Substitutions in a minibinder against phage minor structural protein GP20

Our target is phage minor structural protein GP20, or a portion of it: MERDFLEKQGLNADQIKAVMAQNGKETNALRDDYDRKLASLNDQIDGYKSQVTDRDKQIKSLSTAAKDNEELRAKFAEVEKANKEKDKEWSNKLASQKKEFAISSALSKAGALENKAVLPFIDTGKVSLDENGNLLGFQEQVDAAKQNYGFLFKKDEPAEPQKPATHVVVSGNGTSEVPQDPSKMTLQQQNELYKEDPARWTQLFRKKK

Our starting binder has 74 residues: SDIKEAIEILEELKDEIKYEKELDDLLEEAEKKYEENGEDVYDEAEEIVEEMMENEEKQQELLEKLYKLIKELQ

A model of the two together, with the target as the first chain:
């Protein structure tokens, strides 16, 4: 809602201030509700992926039980191949996201004022993330960016990163303390818990294998 | 025969797994709309997740039938 519109309606400055404050409050409430819904949906997606993993183990177990029939075994192999292709894509996506997060975190620690402004000068294809969480091939590129584009960085001291804890496309969300045994809940009970307390549902089911 | 029925179930299961991958791609596309354009994708994403859960339920039913057929072969 624009101030010019309110002035054309004949509102005085106190009235305009009151309308703008209420509109801002309502906009913030809608954004918070939307973010909560998205976090809940991402947690549901994580629970679904855990169920798919359990399903894939069942297929492998059944494949073992049927190994004496060559035609049936060949068909099981087709199903397992489809699963492996799906899982490989998920693993590649997860590895790519971990690398992007590590780079963003390291840029903030190096003093980048705006990570998005520095990223074009980093060849992420030459950066790799080892199993210990170290970024290989990253530091020399950051040093070069500091020399050539020092105005994008804070002076002399790495600031503690202040990342917004917000909506994340494929990643997990925060967790809560959990009192209930998730292995004893039915799918209907899980869905009802999810609708009533998404954070608690996430704590109960997100880490299940 | 039970072997032929089990093979048909496995073929159907393979098709459902491929549909699952298609649903994953649709969800990723919705996430990109949100990230790139700021579009409201919640209803679209919720519908895709509902389809994912229905697909998983169907796969569980197929696995239950398959389990019974394989036990009878032993």
């Amino acid at each position: 809602m624009e101030r010019d519109f309110l002035e054309k309606q004949g509102l005085n400055a106190d009235q305009i201030k009151a309308v703008m404050a209420q509109n801002g409050k309502e906009t913030n409430a809608l954004r918070d509700d939307y973010d909560r819904k998205l976090a809940s949906l991402n947690d549901q997606i994580d629970g679904y992926k855990s169920q798919v993993t359990d399903r894939d183990k069942q297929i492998k177990s059944l494949s073992t039980a049927a190994k004496d029939n060559e035609e049936l075994r060949a068909k099981f192999a087709e199903v397992e191949k489809a699963n492996k292709e799906k899982d490989k894509e998920w693993s590649n996506k997860l590895a790519s996201q971990k690398k992007e997060f590590a780079i963003s975190s390291a840029l903030s620690k190096a003093g980048a004022l705006e990570n998005k402004a520095v990223l074009p000068f980093i060849d992420t294809g030459k950066v790799s993330l080892d199993e210990n969480g170290n970024l290989l091939g990253f530091q020399e590129q950051v040093d070069a960016a500091k020399q050539n584009y020092g105005f994008l960085f804070k002076k002399d001291e790495p600031a503690e990163p202040q990342k917004p804890a917000t909506h994340v496309v494929v990643s997990g969300n925060g967790t809560s303390e959990v009192p209930q045994d998730p292995s004893k809940m039915t799918l209907q009970q899980q869905n009802e818990l999810y609708k009533e307390d998404p954070a608690r549902w996430t704590q109960l089911f997100r880490k299940k294998k | 025969s039970d072997i032929k029925e089990a093979i048909e179930i496995l073929e159907e299961l393979k098709d459902e797994i491929k549909y699952e991958k298609e649903l994953d791609d649709l969800l990723e596309e919705a996430e990109k709309k949100y990230e790139e354009n700021g579009e409201d994708v919640y209803d679209e994403a919720e519908e895709i997740v509902e389809e994912m859960m229905e697909n998983e339920e169907k796969q569980q039913e197929l696995l239950e039938k398959l389990y019974k057929l394989i036990k009878e072969l032993q």

The site is a long, largely helical surface. The binder's first helix runs along target residues Glu71 to Lys93, and its second along Tyr34 to Ala65. All the structures and changes in binding we will see come from computation, with nothing measured in a laboratory.

We compare each variant with the reference, the best design so far, which at first is the starting binder. Substitutions are always in the binder, and the residues they touch belong to the target.

Variant 1. We begin with p.Lys14Val/p.Glu46Ala. Lys14 packs against target Glu78 and forms a salt bridge with it, while Glu46 only grazes Leu41. The variant ranks lower, and the reference stands. Val14 touches Glu78 and Val79 but has no charge to pair, and the bridge from binder Glu56 to target Arg55 also disappears. Lost charge pairing is a plausible cause, though we cannot separate the two substitutions.

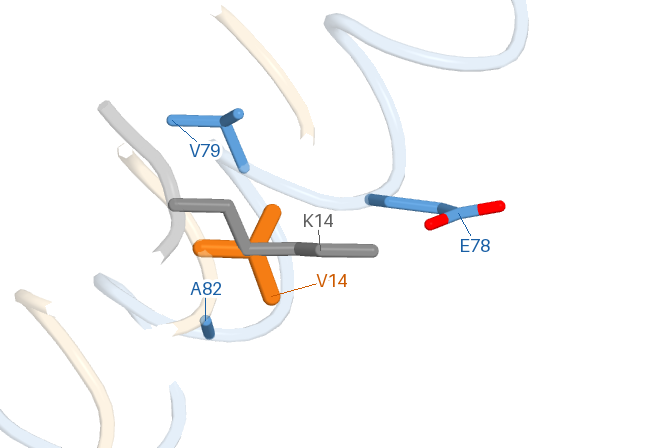
Here is p.Lys14Val by target Glu78, Val79 and Ala82, with the old side chain gray, the new one orange and the target blue. Each close-up shows one of several predicted models, with close polar atoms joined by dashes; the text follows the consensus of the predictions, so the two can differ.

Variant 2. Next comes p.Glu35Gln/p.Val49Thr. Glu35 has no steady partner, and Val49 sits against target Leu41, Gln44 and Ile45. Predicted affinity is about the same, so we keep the reference. Gln35 is still unengaged, and Thr49 retains Leu41 and Gln44 while losing Ile45. Threonine resembles valine in shape, which may be why a hydroxyl is tolerated here.

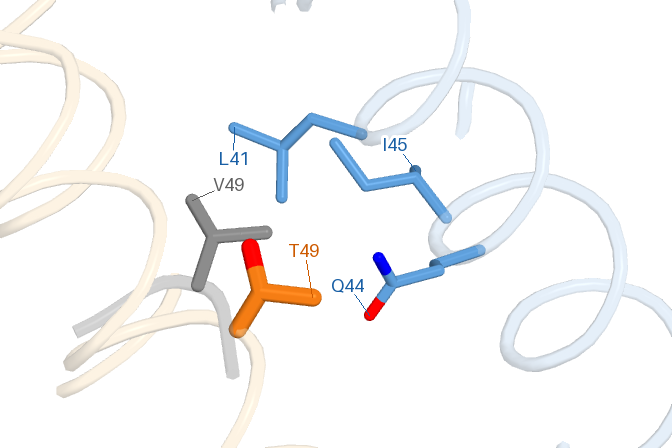
We see p.Val49Thr beside target Leu41, Gln44 and Ile45.

Variant 3. Now take p.Leu10Phe/p.Glu46Asp. Leu10 nestles among target Lys75, Phe76 and Val79, and Glu46 just brushes Leu41. This pair scores far below the reference and is dropped. The binder has no reliable placement, so there are no new contacts to read. An aromatic ring may crowd the space that holds leucine, but aspartate is also a poorer helix former than glutamate, and either could matter.

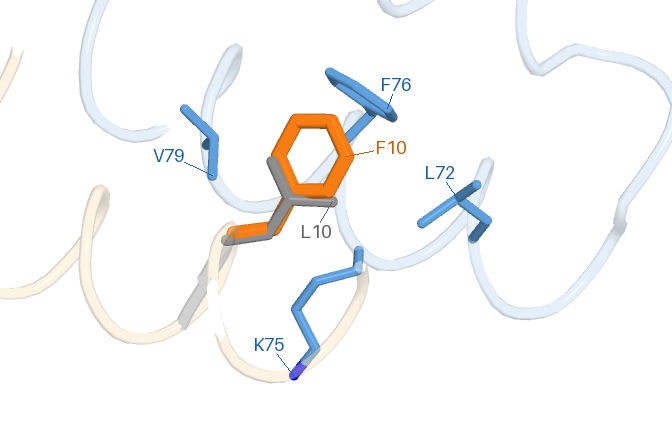
The view shows p.Leu10Phe, overlaid on the reference pose, among target Leu72, Lys75, Phe76 and Val79.

Variant 4. In p.Asp24Phe/p.Glu35Lys, we replace an aspartate that touches and hydrogen-bonds to target Trp90, along with the unpartnered Glu35. Predicted affinity is lower, and neither substitution is kept. The binder shifts, with Phe24 against Trp90 and Lys93, and Lys35 against Glu100. The new packing may fail to repay the lost hydrogen bond, and the shift also brings binder Glu31 near the like charge of target Glu100.

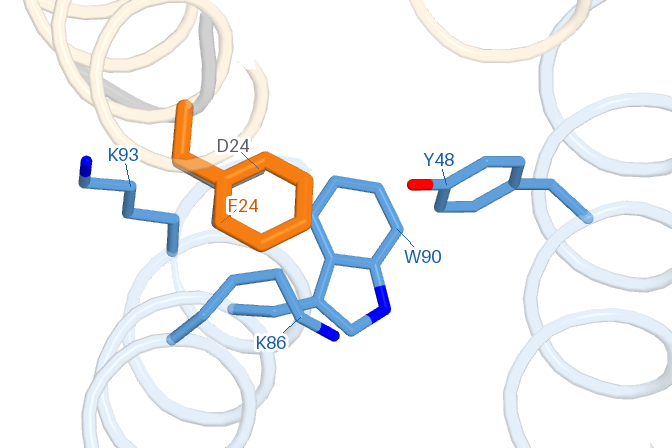
This is p.Asp24Phe with target Tyr48, Lys86, Trp90 and Lys93, the old binder overlaid on the new pose.

Variant 5. Here p.Glu35Gln stands alone, removing a charge that has no regular contact with the target. It ranks level with the reference, which stays. Gln35 finds no partner either, so the charge seems to matter little in this design.

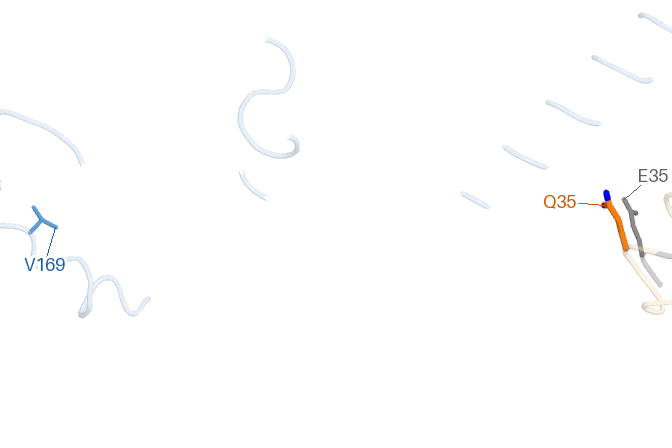
The substitution p.Glu35Gln appears with target Val169.

Variant 6. We turn to p.Leu27Tyr/p.Leu63Gln, one substitution in each helix. Leu27 rests on target Ile45, and Leu63 on Arg55 and Gln58. The variant ranks higher and becomes the reference. Tyr27 keeps Ile45 and adds packing and a hydrogen bond with Asn42. Gln63 lies against Arg55 and Ile59 and hydrogen-bonds to Gln58. The pose moves too, giving binder Glu20 and Asp24 salt bridges to target Lys49, while binder Leu13 loses its packing. Both new side chains seem to suit places where nonpolar surface adjoins an amide, but we cannot divide the credit.

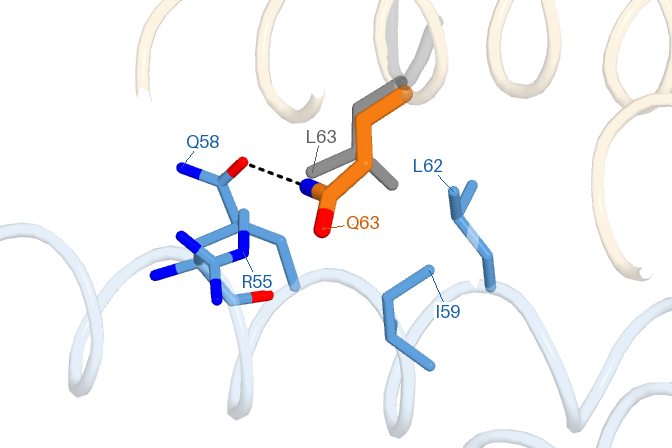
Target Arg55, Gln58, Ile59 and Leu62 surround p.Leu63Gln.

Variant 7. With p.Glu11Asp, we shorten a side chain that forms a salt bridge to target Lys75 and lies near the like charge of Glu78. The result scores below the reference and is set aside. Asp11 keeps both relationships and also packs against Lys75, so the local contacts do not explain the drop. Farther away, binder Asp40 and Gln74 lose packing on target Tyr34 and Ala65, respectively.

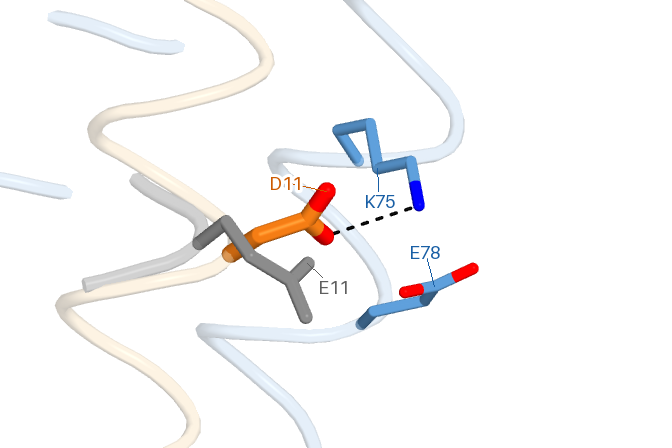
Here p.Glu11Asp is drawn with target Lys75 and Glu78.

Variant 8. Consider p.Asp24Gln/p.Tyr34Phe. Asp24 now pairs with target Lys49, touches Trp90 and has a backbone hydrogen bond with Lys93. Binder Tyr34 lies against the target's own Tyr34 and Leu38, and hydrogen-bonds to Asp35. Predicted affinity is lower, leaving the reference in place. In a shifted pose, Gln24 hydrogen-bonds to Tyr48 and touches Lys86 and Trp90, while Phe34 has no lasting contact. Target Lys49 loses both its salt bridges, and binder Tyr27 lets go of Asn42. Removing the charge and the hydroxyl together probably unsettles this polar network.

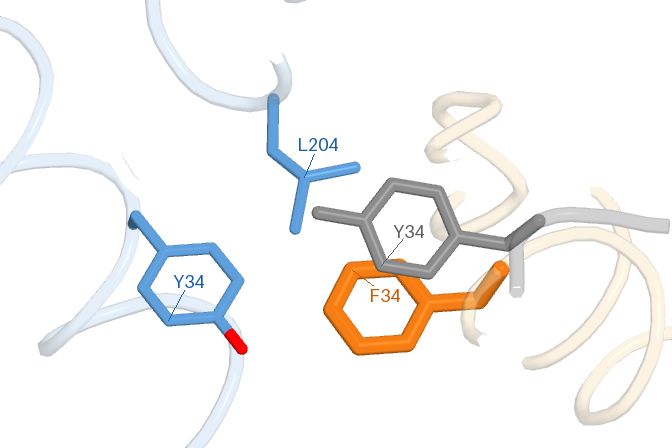
We see p.Tyr34Phe with target Tyr34 and Leu204, the old binder overlaid on the new pose.

Variant 9. The substitution p.Glu31Asn alters a residue that hydrogen-bonds to target Gln97. Predicted affinity is essentially unchanged, and we stay with the reference. The shorter Asn31 only skims Asn42 and Gln97, and binder Glu28 loses its salt bridge to target Lys93. Apparently neither lost interaction contributes much.

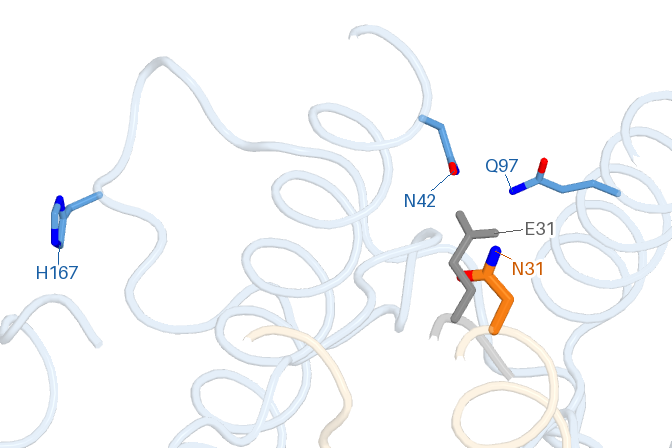
Target Asn42, Gln97 and His167 accompany p.Glu31Asn.

Variant 10. Now we have p.Ile17Met/p.Glu56Tyr. Ile17 fits against target Ala82, Asn83 and Lys86. Glu56 lies along Tyr48 and Arg55, pairing with the arginine's charge. The variant ranks far lower and is discarded. No dependable pose emerges. Tyrosine cannot make the salt bridge, and flexible methionine may fit less well than branched isoleucine, but either explanation is conjecture.

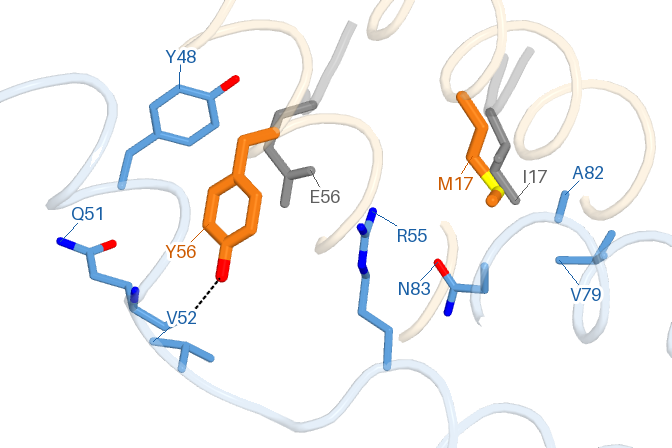
This view shows p.Ile17Met/p.Glu56Tyr with target residues including Tyr48, Arg55, Ala82 and Asn83.

Variant 11. With p.Glu28Leu, we change a residue that lies against target Lys93 and forms a salt bridge with it. Predicted affinity is higher, and this is our new reference. Leu28 packs against Trp90, Lys93 and Gln97, and has a backbone hydrogen bond with Gln97. Nearby, binder Glu31 reaches target Phe101, and binder Lys32 pairs with target Glu100. The likely lesson is that a tryptophan ring and the carbon chains of lysine and glutamine form a nonpolar patch, which is worth more to cover than the salt bridge is to keep.

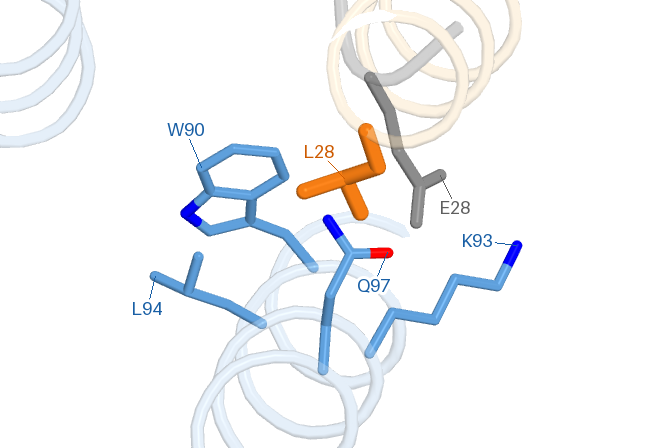
Here p.Glu28Leu faces target Trp90, Lys93, Leu94 and Gln97.

Variant 12. Next, p.Leu10Ile exchanges the leucine against target Lys75, Phe76 and Val79 for its isomer. It scores on a par with the reference, which we retain. Ile10 keeps Lys75 and Phe76, while binder Leu13 takes over the contact with target Val79. Other small contacts come and go. An aliphatic side chain of the same size seems to serve equally well.

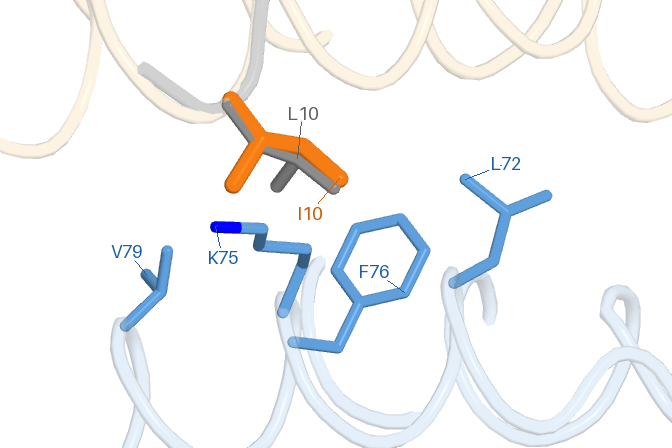
The substitution p.Leu10Ile appears with target Leu72, Lys75, Phe76 and Val79, the old binder overlaid on the new pose.

Variant 13. Take p.Leu28Lys/p.Tyr34Phe. Leu28 covers target Trp90, Lys93 and Gln97, and binder Tyr34 touches target Tyr34 and Leu38 while hydrogen-bonding to Asp35. The pair ranks lower and is not carried forward. Lys28 touches Trp90, Lys93 and Leu94 and hydrogen-bonds to Gln97. Phe34 this time packs against Arg31, Tyr34, Asp35 and Leu38, but again lacks the hydrogen bond. Binder Glu31 and Lys32 lose their packing on target Phe101. The missing hydroxyl, a positive charge beside Lys93, or both could be responsible.

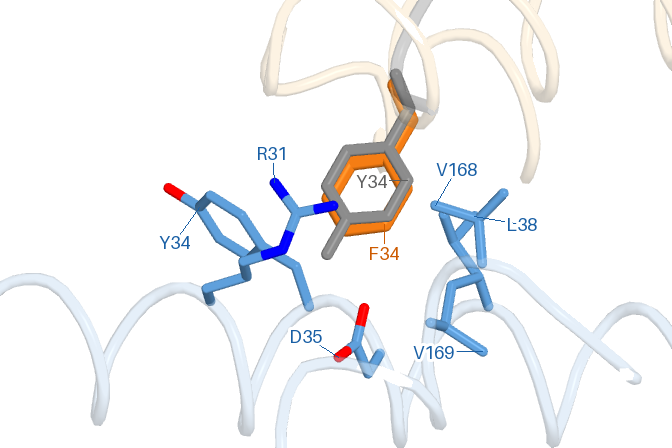
We see p.Tyr34Phe near target Arg31, Tyr34, Asp35 and Leu38.

Variant 14. In p.Glu11Lys/p.Asn55Pro, we reverse the charge that pairs with target Lys75 near Glu78, and replace an asparagine that has no steady contact. Predicted affinity is far lower, so the reference holds. The binder's position is too uncertain to assign contacts. Lys11 might repel Lys75, though it could also attract Glu78, and a proline within the second helix could disrupt the fold by itself.

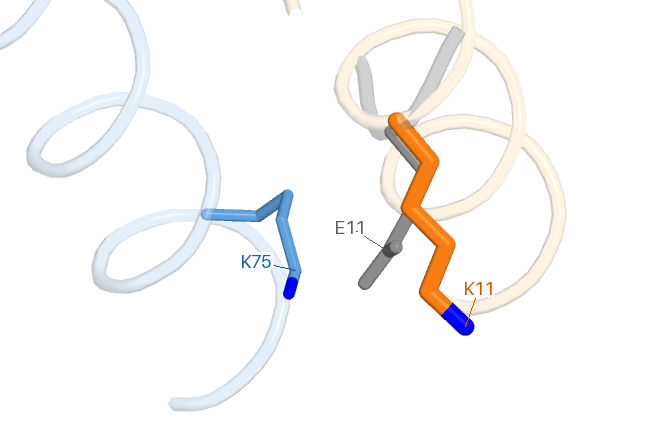
This is p.Glu11Lys, overlaid on the reference pose, beside target Lys75.

Variant 15. We move to p.Leu66Trp, where the leucine contacts target Leu62 and Phe76. This variant scores below the reference and is left behind. Trp66 touches only Leu62, and binder Ile70 also loses target Phe76, although it gains Ala65. The large ring probably disturbs the fit of this hydrophobic cluster.

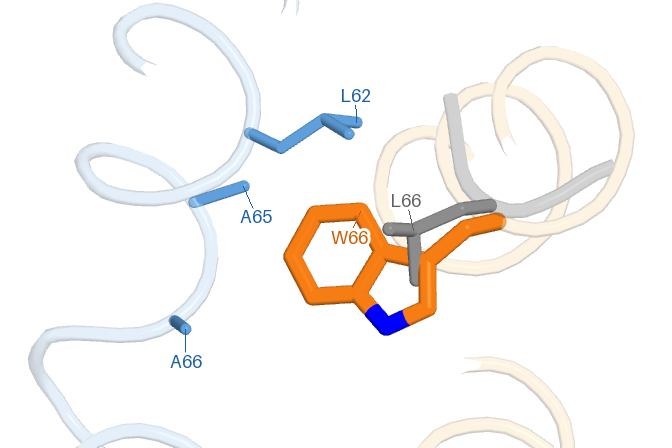
Target Leu62, Ala65 and Ala66 are drawn with p.Leu66Trp, the old binder overlaid on the new pose.

Variant 16. At the same position, p.Leu66Phe places a smaller ring where leucine meets target Leu62 and Phe76. It ranks lower, and Leu66 stays. Phe66 keeps both partners and adds Ile59, yet once again binder Ile70 loses target Phe76, and binder Glu31 loses target Phe101. With either ring, the cost seems to lie partly in what the neighbouring isoleucine gives up.

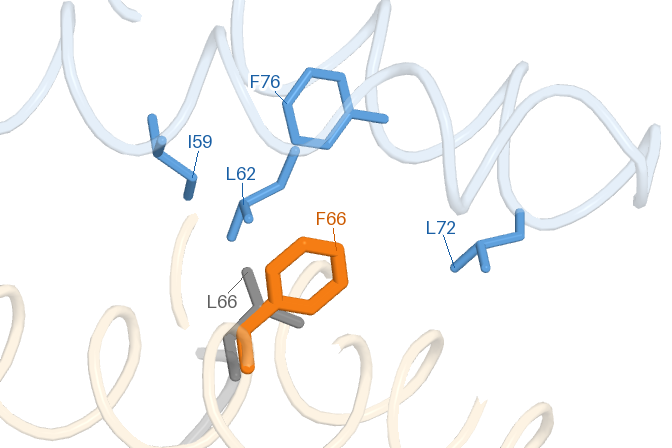
Here p.Leu66Phe sits among target Ile59, Leu62, Leu72 and Phe76.

Variant 17. The substitution p.Leu28Ser shrinks the side chain lying across target Trp90, Lys93 and Gln97. Predicted affinity is lower, and we keep the leucine. Ser28 scarcely reaches Lys93, and the links from binder Glu31 and Lys32 to target Phe101 and Glu100 vanish. This suggests that leucine's advantage over glutamate comes from its nonpolar bulk, since merely removing the charge does not match it.

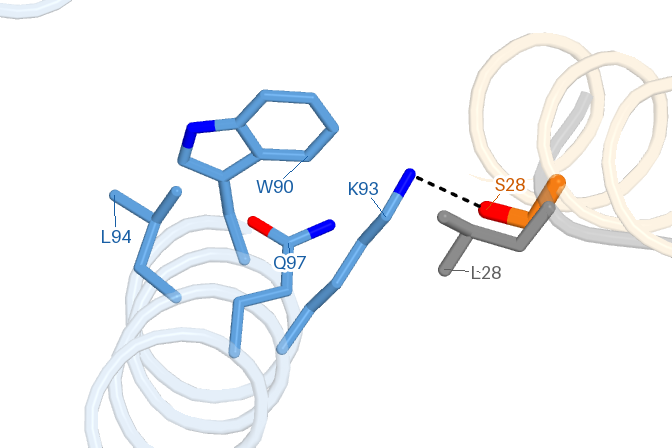
We see p.Leu28Ser opposite target Trp90, Lys93, Leu94 and Gln97.

Variant 18. Now consider p.Glu35Ile/p.Leu66Lys. In the current reference, Glu35 rests on target Phe101, and Leu66 on Leu62 and Phe76. The variant scores far below the reference and is rejected. It has no trustworthy pose. Placing lysine's charge in a hydrophobic cluster is the likelier problem, though Ile35 is untested on its own.

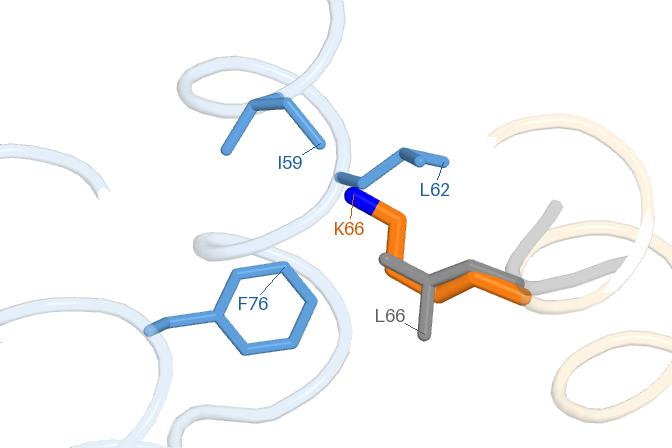
The substitution p.Leu66Lys, overlaid on the reference pose, is shown with target Ile59, Leu62 and Phe76.

The best design overall is variant 11, carrying p.Leu27Tyr/p.Glu28Leu/p.Leu63Gln. It ranks far higher than the starting binder, and its interface is predicted with confidence.

Its sequence is: SDIKEAIEILEELKDEIKYEKELDDLYLEAEKKYEENGEDVYDEAEEIVEEMMENEEKQQELQEKLYKLIKELQ

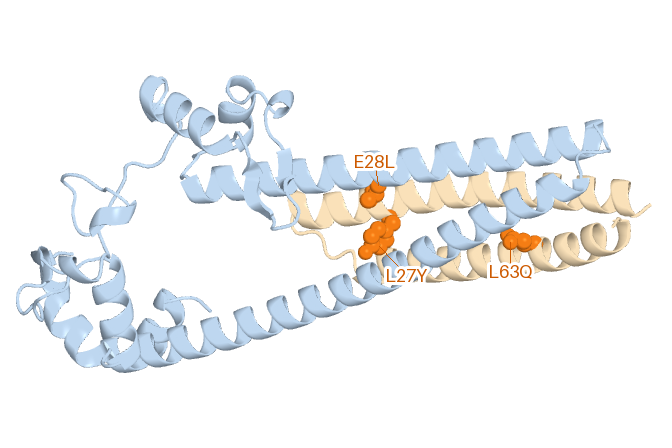
The whole final complex shows the target in pale blue and the binder in pale orange, with the side chains that differ from the start as orange spheres.

So what does this target want? The predictions favor medium-sized aliphatic side chains on its nonpolar patches: leucine at binder position 28 against Trp90, Lys93 and Gln97, leucine at 66 against Leu62 and Phe76, and leucine or isoleucine at 10 against Lys75 and Phe76. Binder Ile17, Val49 and Ile70 supply further packing, with threonine apparently tolerated at 49.

Where nonpolar surface meets polar groups, the predictions favor side chains that both pack and hydrogen-bond. Binder Tyr27 and Gln63, supported only as a pair, reach target Asn42 and Gln58, and binder Tyr34 reaches target Asp35. They also favor keeping Glu11 opposite target Lys75 and, on evidence from paired substitutions, Lys14 opposite Glu78, Asp24 opposite Lys49 and Glu56 opposite Arg55.

They argue against aromatic rings at binder position 66, serine at 28 and aspartate at 11. More tentatively, they discourage phenylalanine at 10 or 34, lysine at 11, 28 or 66, and proline within a helix. Above all, they favor side chains that fill a patch while leaving their neighbours' contacts intact.